# Mutating a helical minibinder against hydroxymyristoyl-ACP dehydratase

The binder covered a surface of hydroxymyristoyl-ACP dehydratase from Xanthocytophaga in which a largely nonpolar stretch of helix was bordered by loops and a strand. Two helices of the 89-residue minibinder lay across this surface.

Target sequence: MLINNLYTILQFEHQEKIEVSAQINVSHPIFKGHFPSMPILPGVCMVQLVKELIEEVHPHQTLLTHAGNIKFLSVINPEINDKVKVTIEIRNSDTNTITFTSSISQDQTIVFKFTGQLQNI

Starting binder: QEEEEEEDEDKEEFIYYLRFFVDFLKRVSINDENNIRQLIRLVILLIQLLRIMIEEVSGEGREEVRELLRESRKILKKLKKKLKKVKKQ

Predicted structure:
Amino acid sequence: MLINNLYTILQFEHQEKIEVSAQINVSHPIFKGHFPSMPILPGVCMVQLVKELIEEVHPHQTLLTHAGNIKFLSVINPEINDKVKVTIEIRNSDTNTITFTSSISQDQTIVFKFTGQLQNI
Amino acid sequence: QEEEEEEDEDKEEFIYYLRFFVDFLKRVSINDENNIRQLIRLVILLIQLLRIMIEEVSGEGREEVRELLRESRKILKKLKKKLKKVKKQ
Repeated sequence: MLINNLYTILQFEHQEKIEVSAQINVSHPIFKGHFPSMPILPGVCMVQLVKELIEEVHPHQTLLTHAGNIKFLSVINPEINDKVKVTIEIRNSDTNTITFTSSISQDQTIVFKFTGQLQNI
Repeated sequence: QEEEEEEDEDKEEFIYYLRFFVDFLKRVSINDENNIRQLIRLVILLIQLLRIMIEEVSGEGREEVRELLRESRKILKKLKKKLKKVKKQ
């Protein structure tokens, strides 16, 4: 899990949407190699964070089966800004499948968004 | 039609961003069991994501996804072997 390792959850709210504030651990070993002169949060770590946050409220092991409407708007350098806000809206949930939209922002500016589907394993 | 082309271009940009992570994985030296396990999870997710994207992109983007898939599968195999070696020690 990246939560409590690469990320520390600062606030977790689940009213109508999942709304989370998290801090990136800039000292995480991944940044020594990605990249030595400048830390850059890997894009797969953004997808994994969204998946783990959904699994916090839906406690099943899941598989990502769809990812669309992908917007990658800027890189995240945690030495410059180590705070992210994640917003997840569950659009449909049945017994085995969760369809959702998600966004990640820094200082109210969206840096990454996608629509996805998780399936129970 | 123009919305579909814009979405394809956005996916292609994200695919090239994933290239940076794959290139990092080729260079990384890892001896810690927990870090190896974590990278294995990330590479599995990366492969799943690339398999989804190959169905939704075309042209140069699709060829890059094929290449990233080949590379990622090799990396996963290497990481799994490394995990077994570290567990024996």

The binder's first helix reached the target's loops around H34 and F72, its second ran from the target's N terminus to the strand around L64, and both met target V44. All structures and binding effects described here were computed rather than measured. Each candidate carried one binder mutation and was compared with the baseline, the best design up to that point.

## Candidate 1: Y17L

Y17L was predicted to leave the complex essentially unchanged. In the first helix, the tyrosine had rested against target F72 and V75. The smaller leucine could not be placed reliably, so its contacts offered no explanation. The starting design remained the baseline.

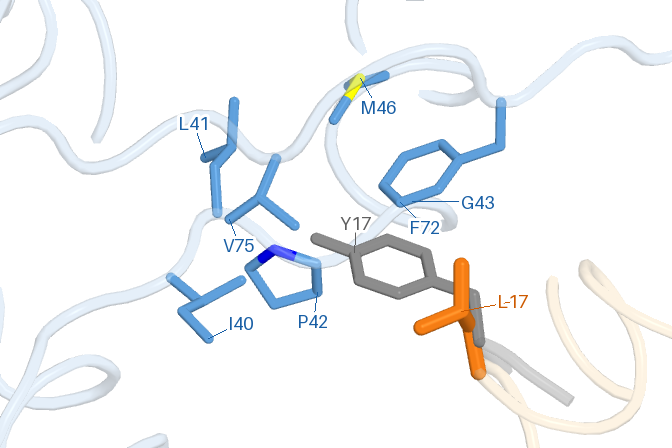
Y17L near target P42, F72 and V75, with the old side chain in gray, the new one in orange and the target's residues in blue. Throughout, dashed lines are the polar contacts of just the one model drawn; the description keeps to bonds found in a majority of the models.

## Candidate 2: L42F

After L42F, the modelled interface was plausibly less stable, and the mutation was dropped. This second-helix leucine had nestled among target L2, V44, C45 and Q48. The position of the phenylalanine was uncertain, but a larger, rigid ring may have been hard to accommodate in such an enclosed site.

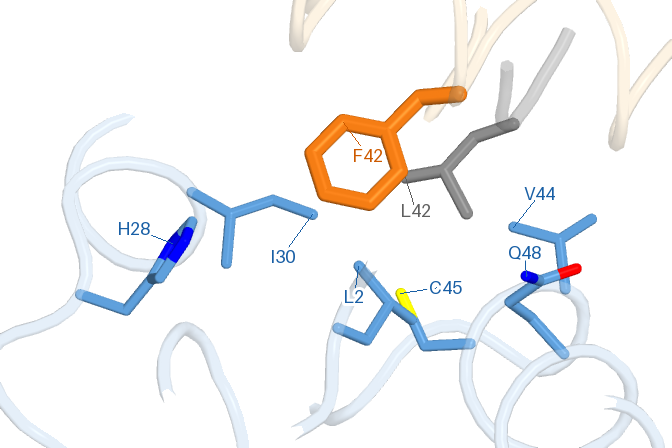
L42F among target L2, V44, C45 and Q48.

## Candidate 3: N35M

Relative to the baseline, N35M greatly strengthened the predicted association. The asparagine, in the second helix, had only grazed target P29, whereas methionine lay against target H28 and I30. Binder Y17 also gained contact with target P42. A longer, flexible, nonpolar side chain probably covered surface that the short amide had left exposed. This candidate became the baseline.

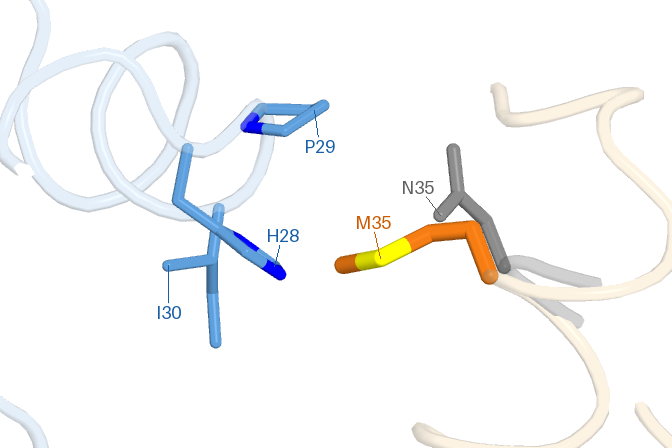
N35M beside target H28, P29 and I30.

## Candidate 4: L18F

The computed stability of the complex hardly moved with L18F, which was not kept. The first-helix leucine had brushed target V44, and phenylalanine made fuller contact with both V44 and F72. Binder L46 also picked up contact with V44, but binder F14 lost target G43, I70 and F112. The gains and losses may have cancelled.

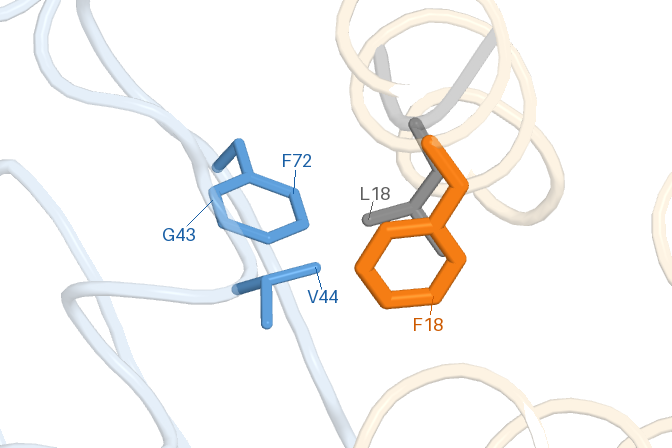
L18F with target G43, V44 and F72.

## Candidate 5: E7Q

With E7Q, the interface was predicted to be about as stable as before. Early in the first helix, the glutamate had leaned on target N69 and hydrogen-bonded to its backbone. Glutamine still formed a hydrogen bond with N69, suggesting that the negative charge was dispensable. The baseline kept its glutamate.

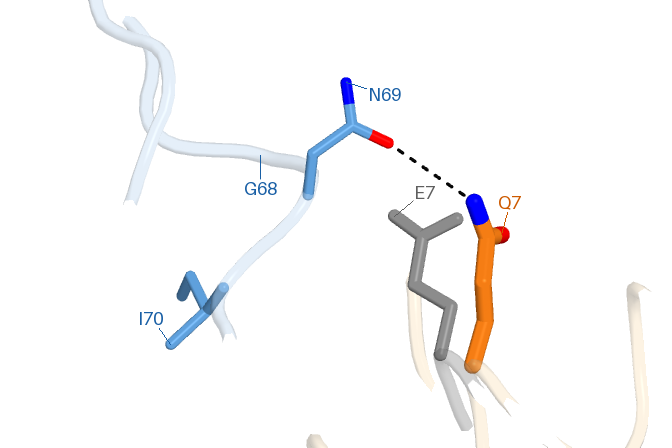
E7Q next to target G68, N69 and I70.

## Candidate 6: F21Y

F21Y sharply weakened the predicted association and was rejected. The phenylalanine had projected from the first helix onto target P42 and V44, both nonpolar. No dependable placement emerged for tyrosine. Its added hydroxyl may have lacked room or a hydrogen-bonding partner, since burying an unpaired polar group is costly.

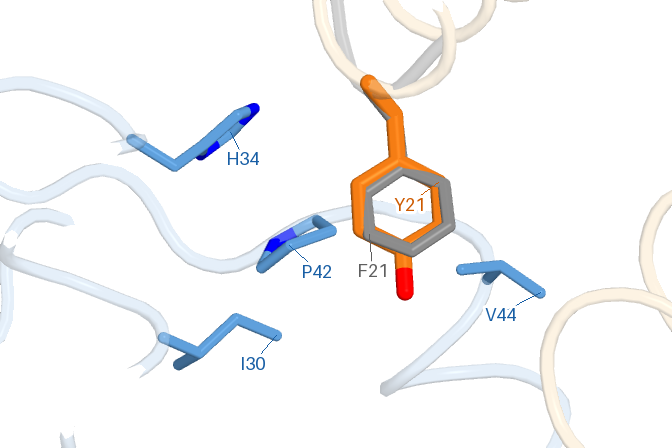
F21Y with target I30, H34, P42 and V44.

## Candidate 7: I52Y

I52Y strongly destabilized the modelled complex. From the second helix, isoleucine had fitted along the target strand, touching L64, T65, H66 and A67. Tyrosine retained only H66. The compact, branched side chain apparently matched the strand better than a long, flat one, and isoleucine stayed.

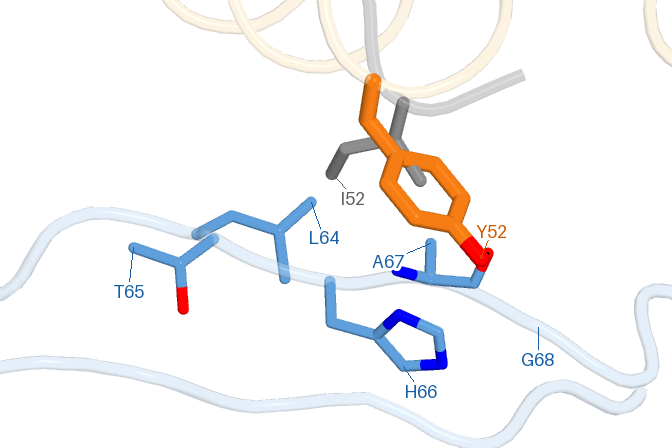
I52Y along target residues L64 to G68.

## Candidate 8: D10E

The interface after D10E was plausibly as stable as before, according to the prediction. The first-helix aspartate had lain against target K71 and formed a salt bridge with it. Glutamate, longer by one methylene, kept the contact but not the bridge, which suggested that this ion pair contributed little. The baseline was unchanged.

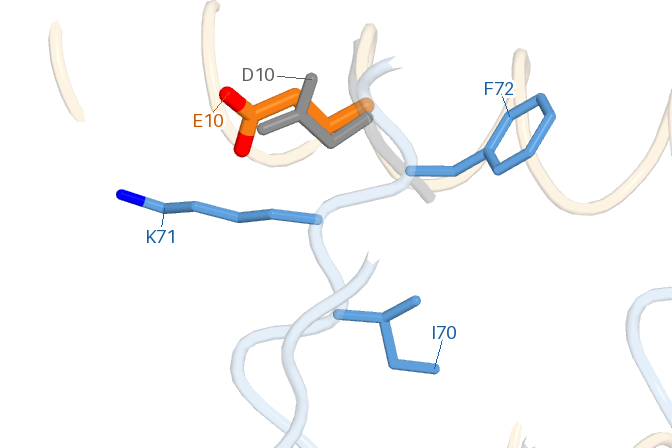
D10E beside target I70, K71 and F72.

## Candidate 9: E56Q

Compared with the baseline, E56Q strengthened the predicted association, and it was carried forward with N35M. In the second helix, glutamate had made only glancing contact with target H66, A67 and G68, and glutamine likewise skimmed H66 and A67. These contacts did not explain the gain. One possibility was that a neutral amide, which can donate as well as accept hydrogen bonds, suited the nearby backbone better than a carboxylate.

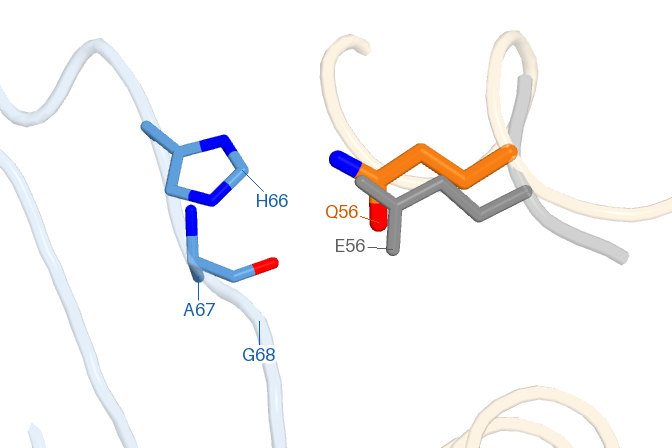
E56Q near target H66, A67 and G68.

## Candidate 10: F21Y

Tested on the baseline that now included Q56, F21Y again greatly destabilized the predicted complex. Phenylalanine's contacts with target P42 and V44 once more gave way to a tyrosine of uncertain position. The repeat supported the inference that this nonpolar site tolerated a hydroxyl poorly, and F21 was retained.

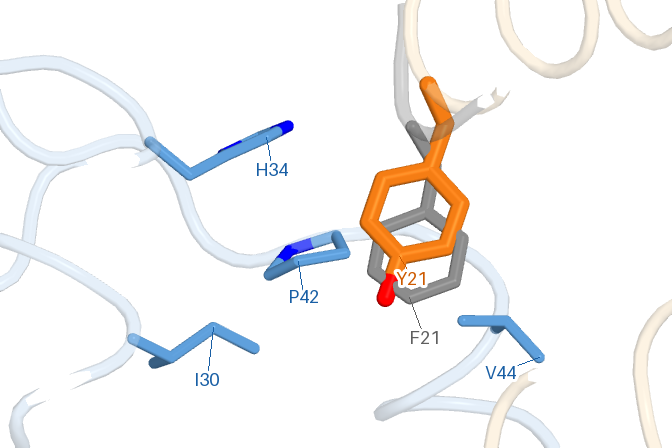
F21Y on the updated baseline, with target I30, H34, P42 and V44.

## Candidate 11: F24P

After F24P, the computed interface was roughly as stable as the baseline's. The first-helix phenylalanine had covered target I30, G33 and H34, while proline touched G33, H34 and F35. Binder F20 and F21 gained backbone hydrogen bonds to target H34, and F21 also came to rest against it. Proline usually disturbs a helix, but these new interactions may have offset that cost and the loss of the ring. The mutation was not adopted.

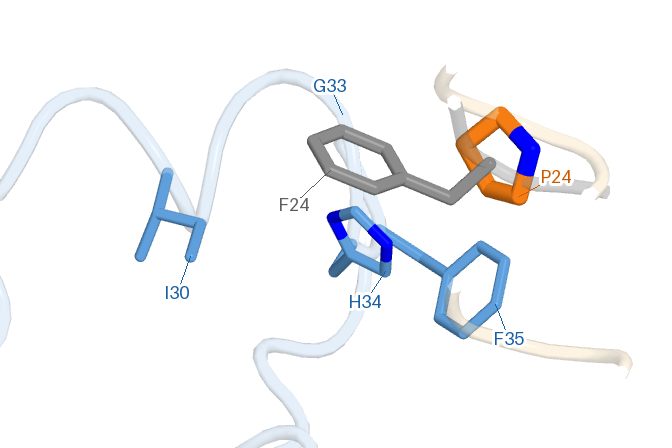
F24P against target I30, G33, H34 and F35.

## Candidate 12: F24Y

F24Y made the predicted association much stronger and joined the baseline. Tyrosine covered the same target residues as phenylalanine: I30, G33 and H34. Elsewhere, binder N34 gained a hydrogen bond to target N5, while binder Q38 gained one to H28 and a contact with L2. The local contacts alone did not account for the improvement. The hydroxyl may have suited a loop with accessible backbone groups, or the binder may have settled more closely as a whole.

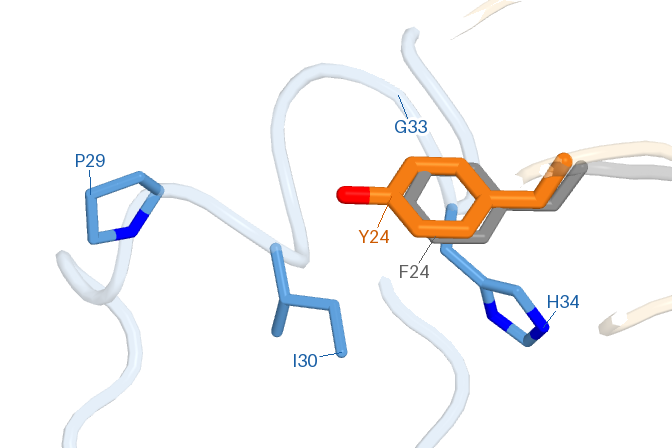
F24Y against target P29, I30, G33 and H34.

## Candidate 13: R41K

R41K left the modelled complex about as stable as it had been. The second-helix arginine had rested on target M1, whereas lysine only brushed M1 and Q48. Loosening this contact while keeping the positive charge seemed to matter little. Arginine remained in the baseline.

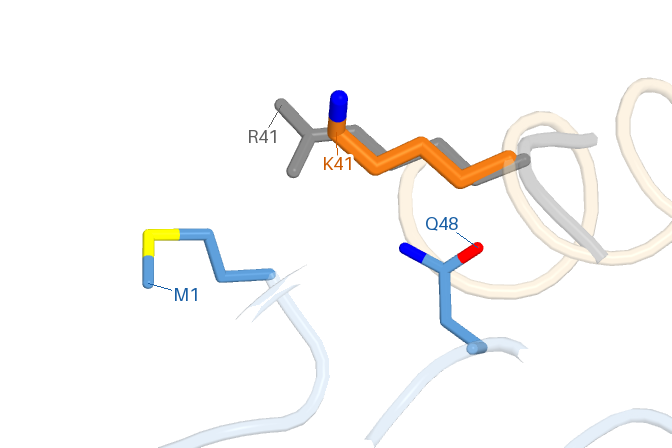
R41K near target M1 and Q48.

## Candidate 14: E6A

With E6A, the predicted interface was plausibly no more or less stable. This glutamate, near the start of the first helix, had made only marginal contact with target K71, and alanine made no persistent contact with the target. There was apparently little to lose by shortening the side chain. The mutation was not kept.

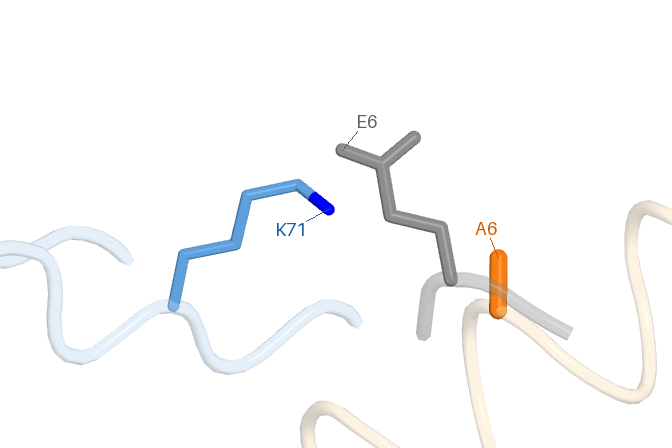
E6A near target K71.

## Candidate 15: Y17I

Relative to the baseline, Y17I strengthened the predicted association and was retained. Isoleucine kept the tyrosine's contact with target F72 but gave up V75. Binder Y24 gained a hydrogen bond to the backbone of target I30. Meanwhile, the salt bridge from binder D10 to target K71 disappeared, as did the contacts of binder F14 with target F112 and binder L46 with target V44.

Leucine had brought no predicted gain here on an earlier baseline, so smaller size alone was an unlikely explanation. Isoleucine's branching near the backbone, or the intervening mutations, may have allowed the helix to seat differently.

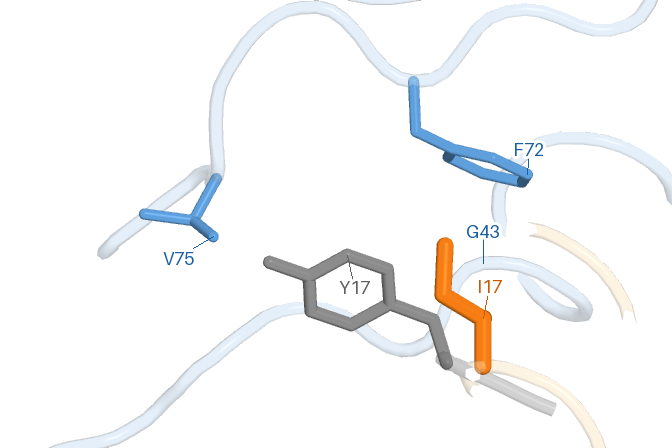
Y17I with target G43, F72 and V75.

## Candidate 16: Q38I

Q38I had no clear effect on the computed stability of the complex. The second-helix glutamine had touched target L2 and N5 and hydrogen-bonded to N5 and H28. Isoleucine kept only a contact with N5, and the hydrogen bond from binder N34 to that residue also vanished. These polar interactions may have gained little over hydrogen bonding to water. Glutamine stayed.

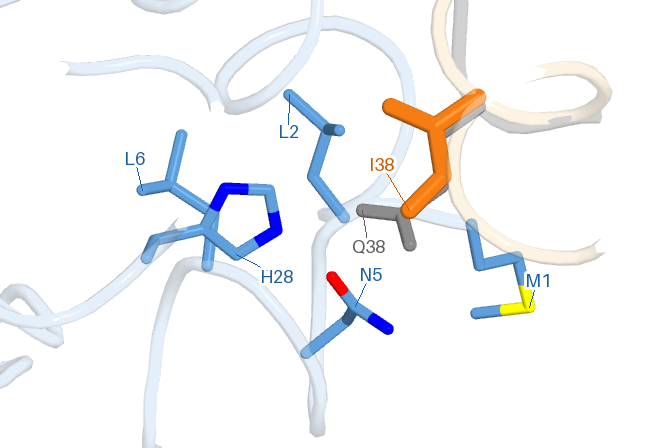
Q38I among target M1, L2, N5 and H28.

## Candidate 17: R41D

The modelled interface after R41D was about as stable as before, so the baseline stood. In place of arginine's contact with target M1, aspartate hydrogen-bonded to the M1 backbone, but it also lay close to the similarly charged target E52. The bond and the repulsion may have balanced. Together with R41K, this suggested a position tolerant of either charge.

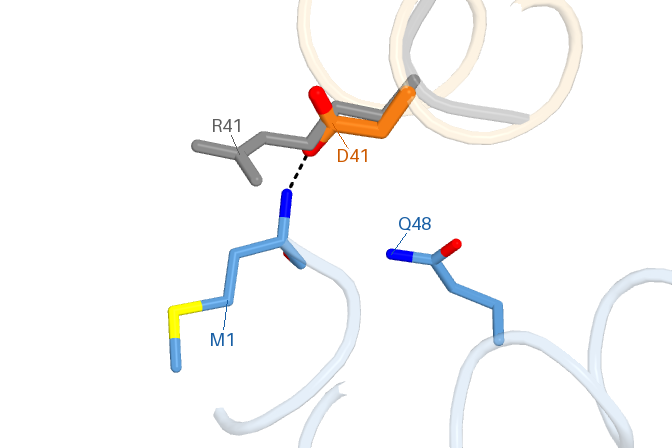
R41D near target M1 and Q48.

## Candidate 18: L45Y

L45Y severely weakened the predicted association and was discarded. In the second helix, leucine had filled a site formed by target V44, V47, Q48 and L64, of which tyrosine reached only Q48. Binder F14 regained target G43 and F112, but hydrogen bonds were lost from binder Y24, R27 and N34 to target I30, G33 and N5, respectively. The bulky ring probably failed to fit and shifted the binder, disturbing distant contacts.

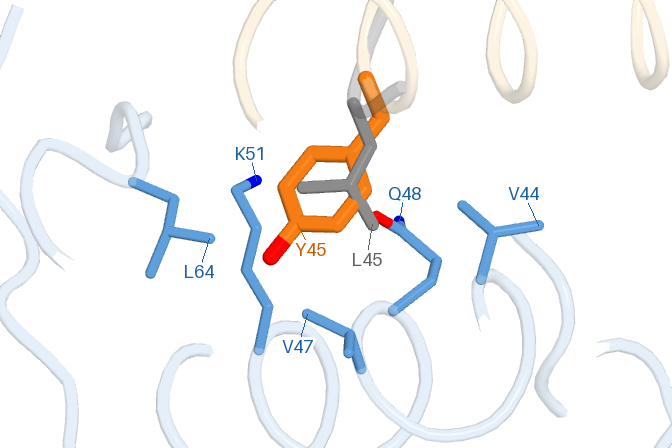
L45Y with target V44, V47, Q48, K51 and L64.

## Candidate 19: I54S

I54S was predicted to leave the complex much as it was. Neither isoleucine nor serine at this second-helix position held a lasting contact with the target, consistent with a site outside the interface. The mutation was not carried forward.

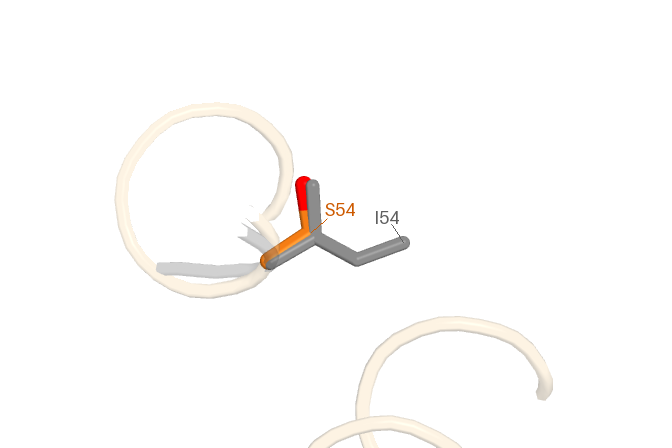
I54S, with no target residue close enough to be drawn.

## The final design

The best design combined N35M, E56Q, F24Y and Y17I. Its predicted binding was far better than that of the starting design, and its interface was modelled with confidence. In this final structure, binder Q56 hydrogen-bonded to the backbone of target A67, and binder E6 formed a salt bridge with target K71.

Final binder: QEEEEEEDEDKEEFIYILRFFVDYLKRVSINDENMIRQLIRLVILLIQLLRIMIEQVSGEGREEVRELLRESRKILKKLKKKLKKVKKQ

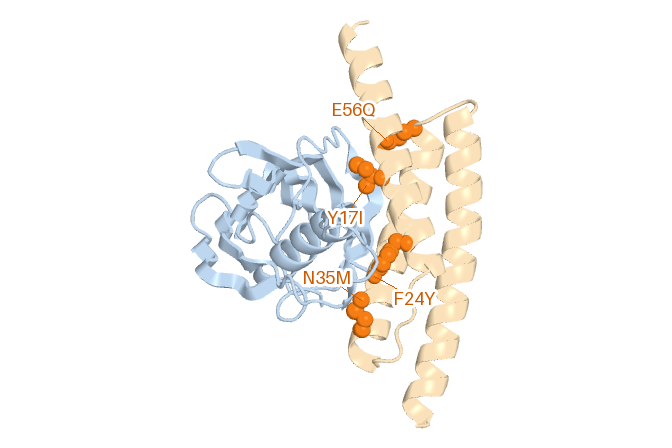
The whole final complex, with the target in pale blue, the binder in pale orange and the side chains that differ from the start as orange spheres.

## What this target wants from a binder

The predictions favored a closely fitted nonpolar core. Binder F21 lay over target P42 and V44, L42 and L45 flanked target V44 and Q48, and I52 followed the strand from L64 to A67. These positions appeared to carry the interface, and they favored phenylalanine at 21, leucine at 42 and 45, and isoleucine at 52. Binder F14, F20 and L49 added nonpolar contacts but were never mutated.

Around that core, the predictions favored methionine at binder position 35 against target H28 to I30, tyrosine at 24 over the loop at G33 and H34, isoleucine at 17 beside F72, and neutral glutamine at 56 near A67. The mutations tried at binder positions 6, 7, 10, 18, 38, 41 and 54 made little computed difference, even when they removed a salt bridge or hydrogen bonds.

The changes to avoid, on these predictions, were aromatic rings in place of the aliphatic side chains at 42, 45 and 52, and a hydroxyl on the ring at 21. The same phenylalanine-to-tyrosine mutation was strongly favored at 24, where the ring faced a loop offering backbone hydrogen-bonding partners.